Tuning an antibody against an inovirus-type Gp2 protein

The target is an inovirus-type Gp2 protein from Escherichia coli, possibly a single domain of it: MPKSYTPNWFFTALLDNHINQMMARYSCLRALRMDFFYRKDTPDFLQPDHRWLELQLRMLLEQVEQFENIVGFFWVIEWTADHGFHAHVVFWIDRQRVKKIYPFAERIAECWQAITYNCGSAHRKRKLTAVCSHQTRIGNLDAHLTQTD

The starting binder is an antibody Fv: VH: EVQLQESGPSLVKPSQTLSLTCSVTGDSKNSKFDSWIRKFPGNKLEYMGYISKRGNTFYHPSLKSRISITRDTSKNQHYLQLSSVTTEDTATYYCANRHLAYWGEGTLVTVSA VL: DIVLTQSPATLSVTPGDSVSLSCRASQSIFSRLHWYQQKSHESPRLLIKYASESLSGIPSRFSGSGSGTDFTLSINSVETEDFGMYFCQQTILLPPTFGGGTKLEIK

Here is the predicted structure of the unmutated complex.
């Protein structure tokens, strides 16, 4: 039986506060959830701590920030035996500027491949609901955050 | 097999914009990222940036305010523009793929008054 | 930025000698270190990737070793065609950075 993550109340509160700050500035947002990994057959998979992932993730976020359609992001780093160090990221897209999310996801995945020199992979979660000023709940967004290190 | 060739002016005056073209022949569908690299006098190599198949760019932080890399996929070409050049931009300029396995022949660009 | 320091700057040898070229990184880059050869009037040519992986078509006298911060390119029995510049490059972080090079020249 797969065991769901127990939410860390501190990270849940950070996510909620982040969403509230975003809703103060935007009437409607779309959430694009992506996970970022290193492939098991690479030396990067065995990195000894989270600092290289964090550095490469921050490079990714800096490049993605240049996309005029991305208005914010929230991220967490996790370690598991199956996947090593990896990141869960939500990219916030202004609903008024973007009709289709998924070409966006392909561009972001390409950036991750470039940054990691093809040692990384990126995976889009299924399409999420829009988050609007009059909605306080992220539909399919999984806010289960863990600190395994 | 991929062949790359740089073209453009060999002499540029300070404060002008350096513009170079990379022409790609051969199996271009394997070229997902198109890079520019330069080699300064004294054999120092600097990775300048890339443009991807999907239009994503990366620029070296020290060049970010004055570099532009663009492409025309119908012509199998990509372009480097470097504005506000100084004599410190004198270098041999190469285009290459992202893995730097295929390099152009290089073109020397001299910046002088 | 990650700084790669190559030594020596110049290495003068006669054909048949065996040599080692050093590349040291300012911080750990795991095995994300690659070696290039550039002969006079030619473009750089990739010799070794990921510190020690030889490419098809590269003579077996070239070998690489090391991980973390200290890396070595070895040439067993240098041939006349091997003279030129050798550069190391890291690919753990953008921008990729290169060492200053080692010139291998005939004595």
């Amino acid at each position: 039986m797969p065991k769901s993550y127990t939410p860390n109340w501190f990270f849940t509160a950070l996510l909620d506060n982040h969403i509230n700050q975003m809703m103060a500035r935007y009437s409607c947002l779309r959430a694009l959830r992506m996970d970022f990994f290193y492939r098991k057959d690479t030396p990067d998979f065995l990195q000894p701590d989270h600092r290289w992932l964090e550095l490469q993730l921050r490079m990714l976020l800096e490049q993605v920030e240049q996309f005029e359609n991305i208005v914010g992001f929230f991220w967490v780093i996790e370690w598991t035996a199956d996947h090593g160090f990896h990141a869960h990221v939500v990219f916030w897209i202004d609903r008024q500027r973007v009709k289709k999310i998924y070409p966006f996801a392909e561009r972001i995945a390409e950036c991750w491949q470039a940054i990691t020199y093809n040692c990384g992979s990126a995976h889009r979660k299924r399409k999420l609901t829009a988050v609007c000023s009059h909605q306080t709940r992220i539909g399919n967004l999984d806010a289960h955050l863990t600190q395994t290190d | 097999e991929v062949q790359l060739q740089e073209s453009g002016p060999s002499l540029v005056k300070p404060s002008q914009t350096l513009s170079l073209t990379c022409s790609v022949t051969g199996d271009s569908k394997n070229s997902k990222f198109d890079s520019w690299i330069r080699k300064f006098p004294g054999n120092k190599l600097e990775y300048m940036g890339y443009i991807s198949k999907r239009g994503n760019t990366f620029y070296h932080p020290s060049l970010k305010s004055r570099i532009s890399i663009t492409r025309d996929t119908s012509k199998n070409q990509h372009y480097l523009q470097l504005s506000s050049v100084t004599t410190e931009d004198t270098a041999t300029y190469y285009c290459a793929n992202r893995h730097l396995a295929y390099w152009g022949e290089g073109t020397l660009v001299t910046v002088s008054a | 930025d990650i700084v790669l320091t190559q030594s020596p700057a110049t290495l003068s040898v006669t054909p048949g000698d065996s040599v080692s070229l050093s590349c040291r990184a300012s911080q750990s880059i795991f095995s994300r270190l690659h070696w290039y050869q550039q002969k006079s009037h030619e473009s750089p040519r990739l010799l070794i990737k990921y510190a020690s992986e030889s490419l098809s078509g590269i003579p077996s006298r070239f070998s690489g070793s090391g991980s973390g911060t200290d890396f070595t390119l070895s040439i067993n029995s240098v041939e006349t065609e091997d003279f030129g510049m050798y550069f190391c490059q890291q690919t753990i972080l953008l921008p990729p950075t290169f060492g200053g090079g080692t010139k291998l020249e005939i004595k």

Numbering runs sequentially along each chain. Antibody residues are marked heavy or light, and all others belong to the target. Every structure and outcome here is a model's prediction, and experiments might disagree.

The site is mostly helical. The heavy chain meets the stretch from Glu106 to Asn118. The light chain covers Trp52, Leu55, Gln56 and Met59, reaches Asp44 and Pro48, and shares Tyr117 with the heavy chain.

What does light F30Y + L94G do to the starting design? Predicted affinity falls sharply, and the mutant has no reliable pose. Light Phe30 lay against Gln47, Pro48 and Trp52, and light Leu94 against Met59 and Ile115. Tyrosine keeps the ring, whereas glycine removes a hydrophobic side chain and loosens the loop, making it the likelier cause.

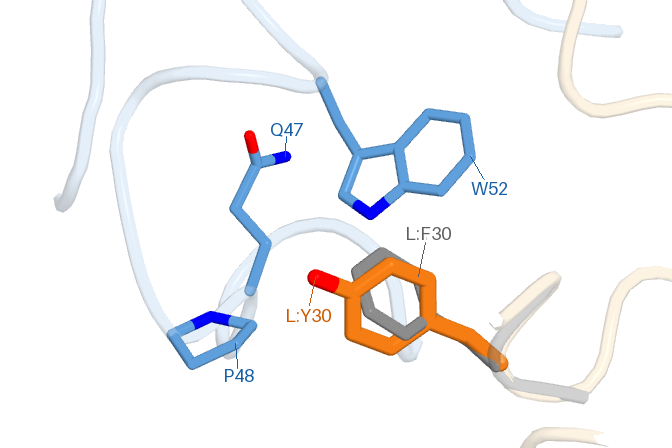
Light F30Y laid onto the earlier design's pose near Gln47, Pro48 and Trp52, with the old side chain gray, the new one orange and target residues blue. In every panel, a dashed line is a polar contact in that particular model; the description keeps to bonds found in a majority of the models.

How does heavy K53M + light R32K fare? It is predicted to bind worse, again with an uncertain pose. Heavy Lys53 only grazed Glu110, but light Arg32 made a salt bridge to Asp44, hydrogen-bonded to the Thr116 backbone and touched Cys119. Lysine keeps the charge yet may be unable to bridge both polar partners as arginine's broad tip does.

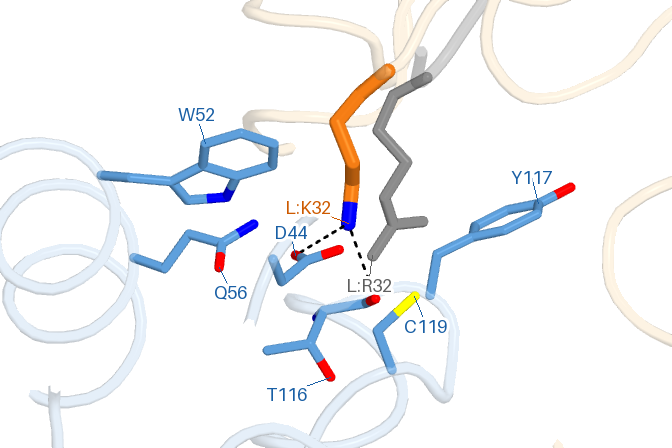
Light R32K with the target's Asp44, Thr116 and Cys119.

What about heavy F58E + light Y50S? The result is a large predicted loss, with no dependable placement. Heavy Phe58 only brushed Gln63, and light Tyr50 brushed Tyr117 and Cys119. Such faint contacts do not explain the drop, though the rings may support the binding loops.

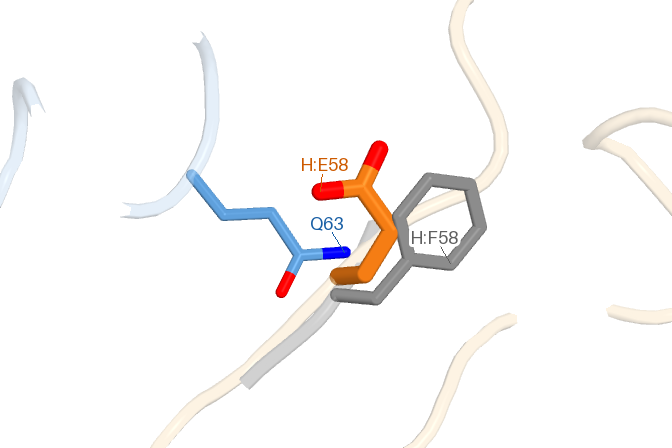
Heavy F58E beside the target's Gln63.

What happens with heavy S52T + light S31F? Computed binding goes up, and this becomes the best design so far. Heavy Thr52 keeps serine's hydrogen bond and packing with Glu110, adding a methyl group that may steady it. Neither residue at light 31 holds a lasting contact. Elsewhere, the heavy Lys53 backbone bonds to Glu110 and light Tyr50 meets Pro43, while some packing on Arg107, Trp52 and Cys119 disappears. Neither swap can be credited alone, and both carry forward.

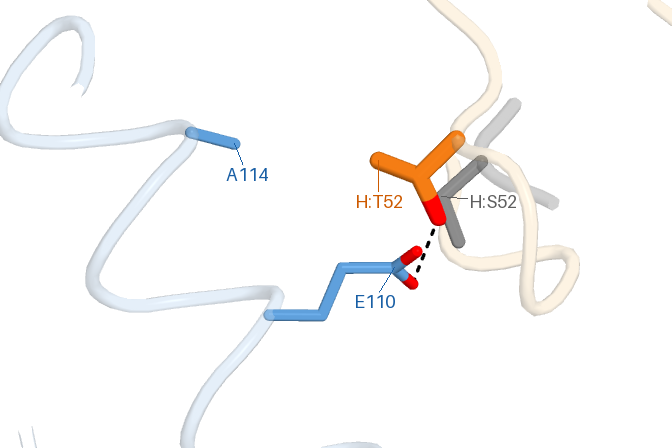
Heavy S52T with the target's Glu110 and Ala114.

And heavy H99E + light F30Y? The modelled interface improves, so both swaps are kept. Heavy Glu99 rests on Tyr117 and Asn118, as histidine did. Light Tyr30 retains the ring's contacts and adds hydrogen bonds to the backbone of Pro43 and Gln47, a plausible benefit of its hydroxyl. Heavy Arg54 also gains a salt bridge to Glu110. Since Tyr30 is accepted here, suspicion for the first mutant's loss falls further on light Gly94.

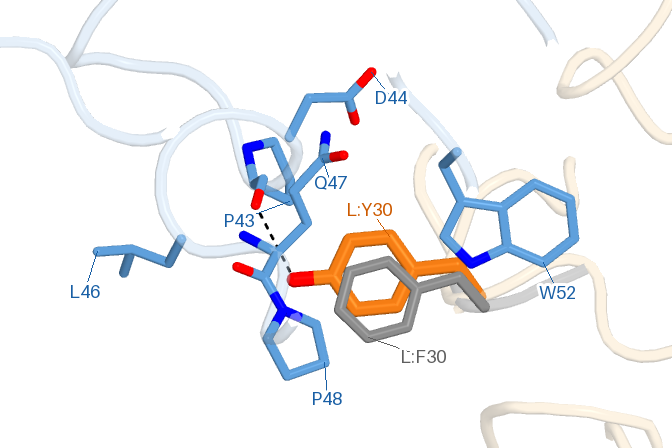
Light F30Y with the target's Pro43, Gln47, Pro48 and Trp52.

Where does heavy R54M + light L94F lead? Predicted affinity falls. Heavy Met54 preserves arginine's packing and backbone bond but loses its salt bridges to Glu106 and Glu110. Light Phe94 leaves Ile115 and hardly reaches Met59, suggesting that a flat ring fits there less well than branched leucine. Heavy Phe33 also slips off Ala114 and Tyr117. Either swap could be responsible.

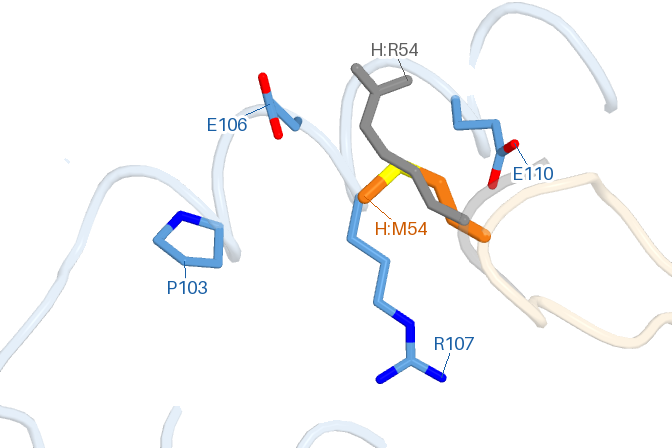
Heavy R54M with the target's Glu106, Arg107 and Glu110.

What comes of heavy R54S + R98H? This pair gives a predicted gain and joins the best design so far. Heavy Ser54 replaces arginine's packing and salt bridges with a hydrogen bond to Glu110, so those bridges appear dispensable. Heavy Arg98 had no lasting contact by this stage, whereas His98 bonds to the Ala114 backbone and lies against Ala114 and Tyr117. Its compact polar ring may suit that spot, although the swaps are not tested apart. Light Phe31 and light Arg32 now touch Trp52 too.

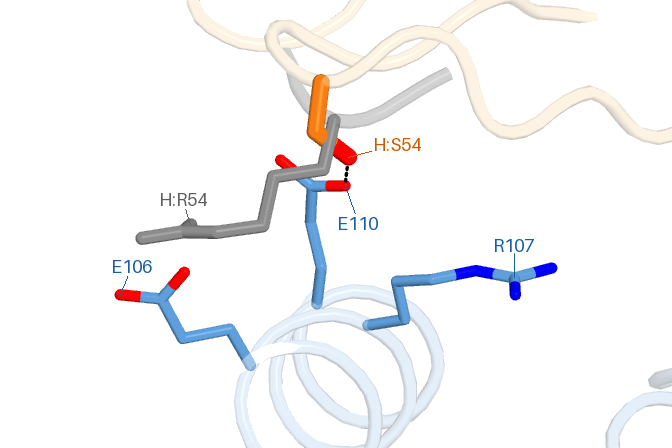
Heavy R54S with the target's Glu106, Arg107 and Glu110.

How does light I92F + L93Q compare? The modelled interface deteriorates. Light Ile92 touched Trp52 and Gln56, with a backbone hydrogen bond to the latter. Phenylalanine lies across Trp52, Leu55 and Met59 but loses that bond. Light Leu93 covered Leu55 and Met59, while polar glutamine only skims Met59, and light Leu94 loses both its partners. The loop seems to sit less well on this hydrophobic patch.

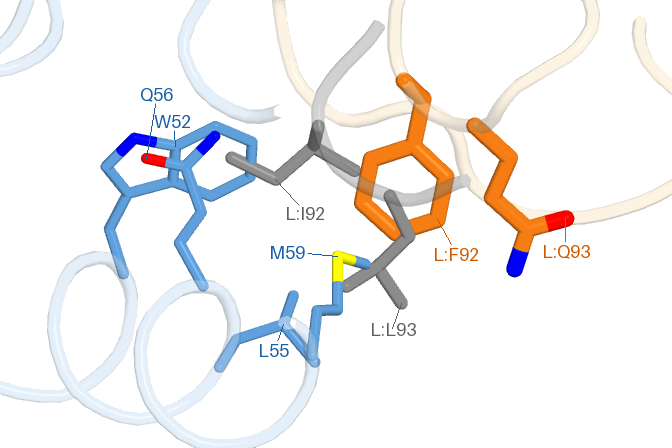
Light I92F + L93Q with the target's Trp52, Leu55, Gln56 and Met59.

What is the effect of light T91S + P96A? Computed binding goes down. Light Ser91 still contacts Tyr117, as threonine did, and light Ala96 turns proline's glancing touch into a backbone hydrogen bond with that residue. The contacts do not account for the loss. Removing a methyl group and a rigid ring might leave the loop too mobile.

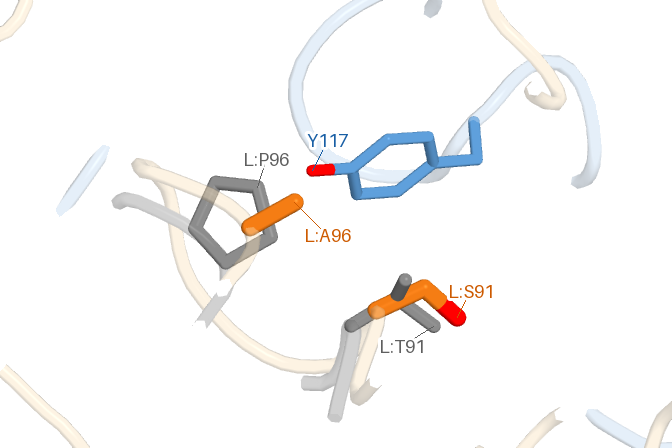
Light T91S + P96A around the target's Tyr117.

What if the pairing is light T91S + L93Q? This mutant is predicted to bind worse. Light Ser91 stays on Tyr117, but light Gln93 keeps only Met59 of leucine's two partners, and light Phe31 leaves Trp52. Glutamine has now given up Leu55 in both appearances, which suggests this patch prefers a nonpolar side chain.

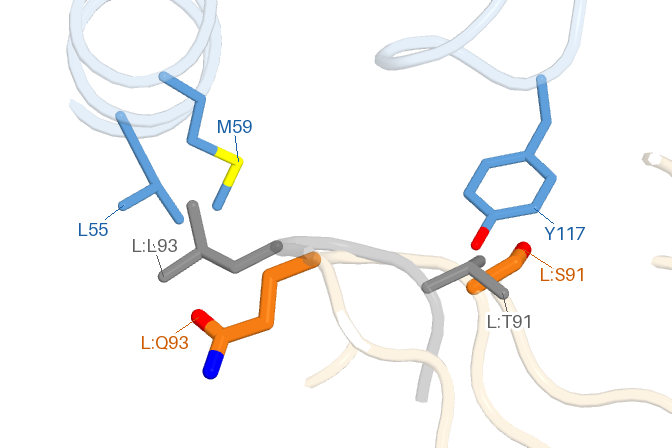
Light T91S + L93Q with the target's Leu55, Met59 and Tyr117.

And light I92F + P96A? Predicted affinity is about unchanged, and the swaps are not adopted. Light Phe92 keeps isoleucine's contacts, including the Gln56 backbone bond, and adds Leu55. Light Ala96 grazes Tyr117 much as proline did. Unless their effects cancel, both are tolerated, pointing to light L93Q and T91S as the costly swaps in the preceding mutants.

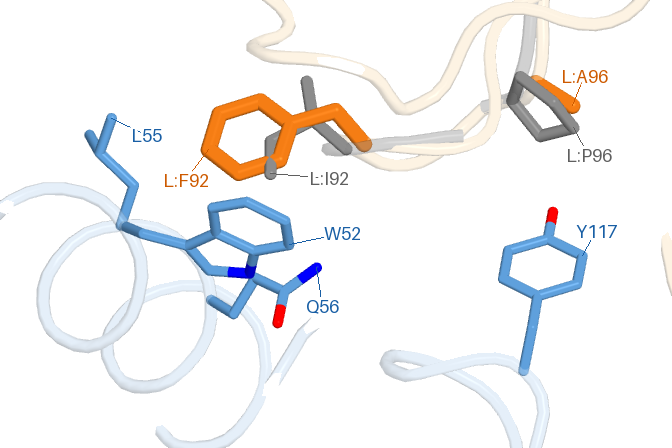
Light I92F + P96A with the target's Trp52, Leu55, Gln56 and Tyr117.

What does heavy F58Y + light I92L bring? It brings a predicted loss. Heavy Tyr58 stays as marginal to Gln63 as phenylalanine was, though heavy Tyr50 gains a hydrogen bond there. Light Leu92 keeps Trp52 and the backbone bond but stops packing against Gln56, and light Leu94 loses Ile115. Side-chain shape at light 92 may matter even when size is preserved.

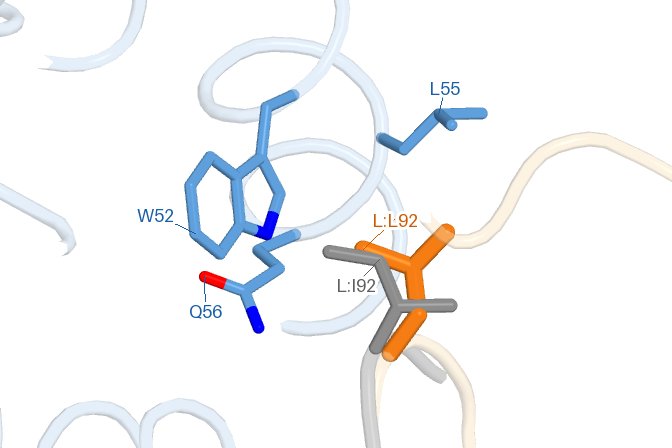
Light I92L with the target's Trp52, Leu55 and Gln56.

How does the design respond to heavy F33I + light R32H? Predicted affinity drops. Heavy Phe33 spanned Glu110, Gln113 and Ala114, while the smaller isoleucine reaches only Ala114. Light His32 hydrogen-bonds to Asp44 but gives up arginine's salt bridge, Trp52 packing and Thr116 bond. Both positions lose reach, and either could explain the decline.

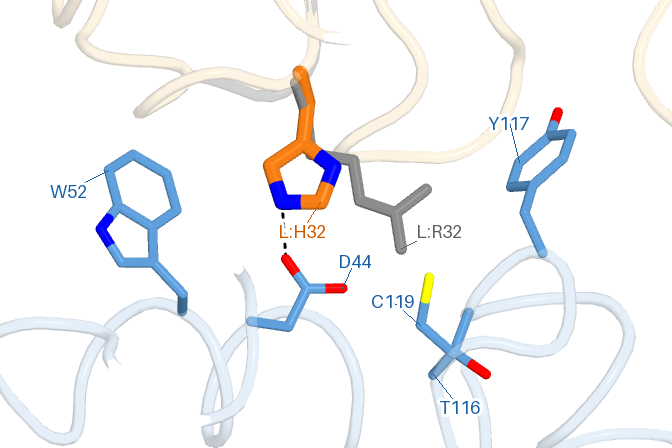
Light R32H with the target's Asp44, Trp52 and Thr116.

What follows from heavy E99G + light L94F? The modelled interface deteriorates severely. Heavy Glu99 hydrogen-bonds to Asn118 in the best design so far, whereas glycine has no side chain to do so and only brushes Tyr117. Light Phe94 touches Met59 but again misses Ile115. Losing a polar contact and a hydrophobic one together probably compounds the damage.

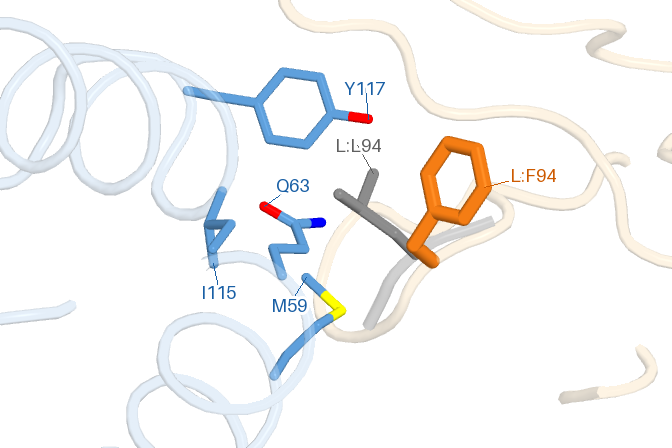
Light L94F with the target's Met59, Ile115 and Tyr117.

The best design overall carries heavy S52T + R54S + R98H + H99E and light F30Y + S31F. It is predicted to bind far better than the start, with moderate confidence in its modelled interface: VH: EVQLQESGPSLVKPSQTLSLTCSVTGDSKNSKFDSWIRKFPGNKLEYMGYITKSGNTFYHPSLKSRISITRDTSKNQHYLQLSSVTTEDTATYYCANHELAYWGEGTLVTVSA VL: DIVLTQSPATLSVTPGDSVSLSCRASQSIYFRLHWYQQKSHESPRLLIKYASESLSGIPSRFSGSGSGTDFTLSINSVETEDFGMYFCQQTILLPPTFGGGTKLEIK

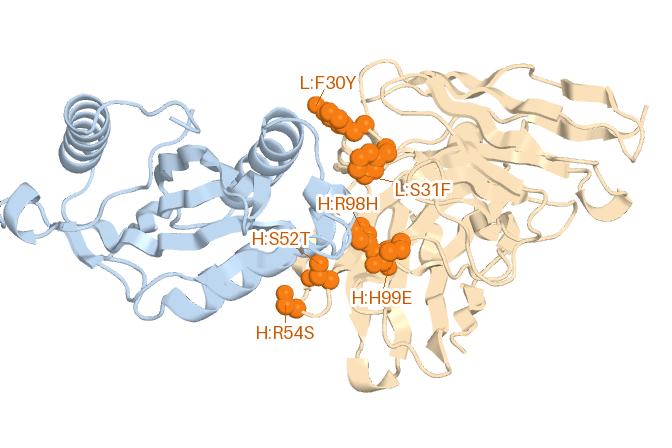
The whole final complex, with the target pale blue, the binder pale orange and side chains that differ from the start as orange spheres.

Because swaps came in pairs, the preferences at single positions are inferences. On the heavy chain, the predictions favor small hydrogen-bonding side chains around Glu110, supplied by Thr52, Ser54 and Asn56, with a broad ring at heavy 33 over Gln113 and Ala114. They also favor heavy His98 against Ala114 and Tyr117, and a polar partner for Asn118, such as heavy Glu99.

On the light chain, they favor aromatic rings at 30 and 31 beside Trp52, and arginine at 32 to link Asp44 with Thr116. Light Thr91 should stay against Tyr117, and isoleucine or phenylalanine at light 92 should keep the backbone bond to Gln56. Leucines at light 93 and 94 suit the hydrophobic surface of Leu55, Met59 and Ile115.

The predictions argue against glycine or phenylalanine at light 94, glutamine at light 93, glycine at heavy 99 and shorter replacements for light Arg32. They also caution against stripping the rings from heavy 58 and light 50 together, however faint their contacts look.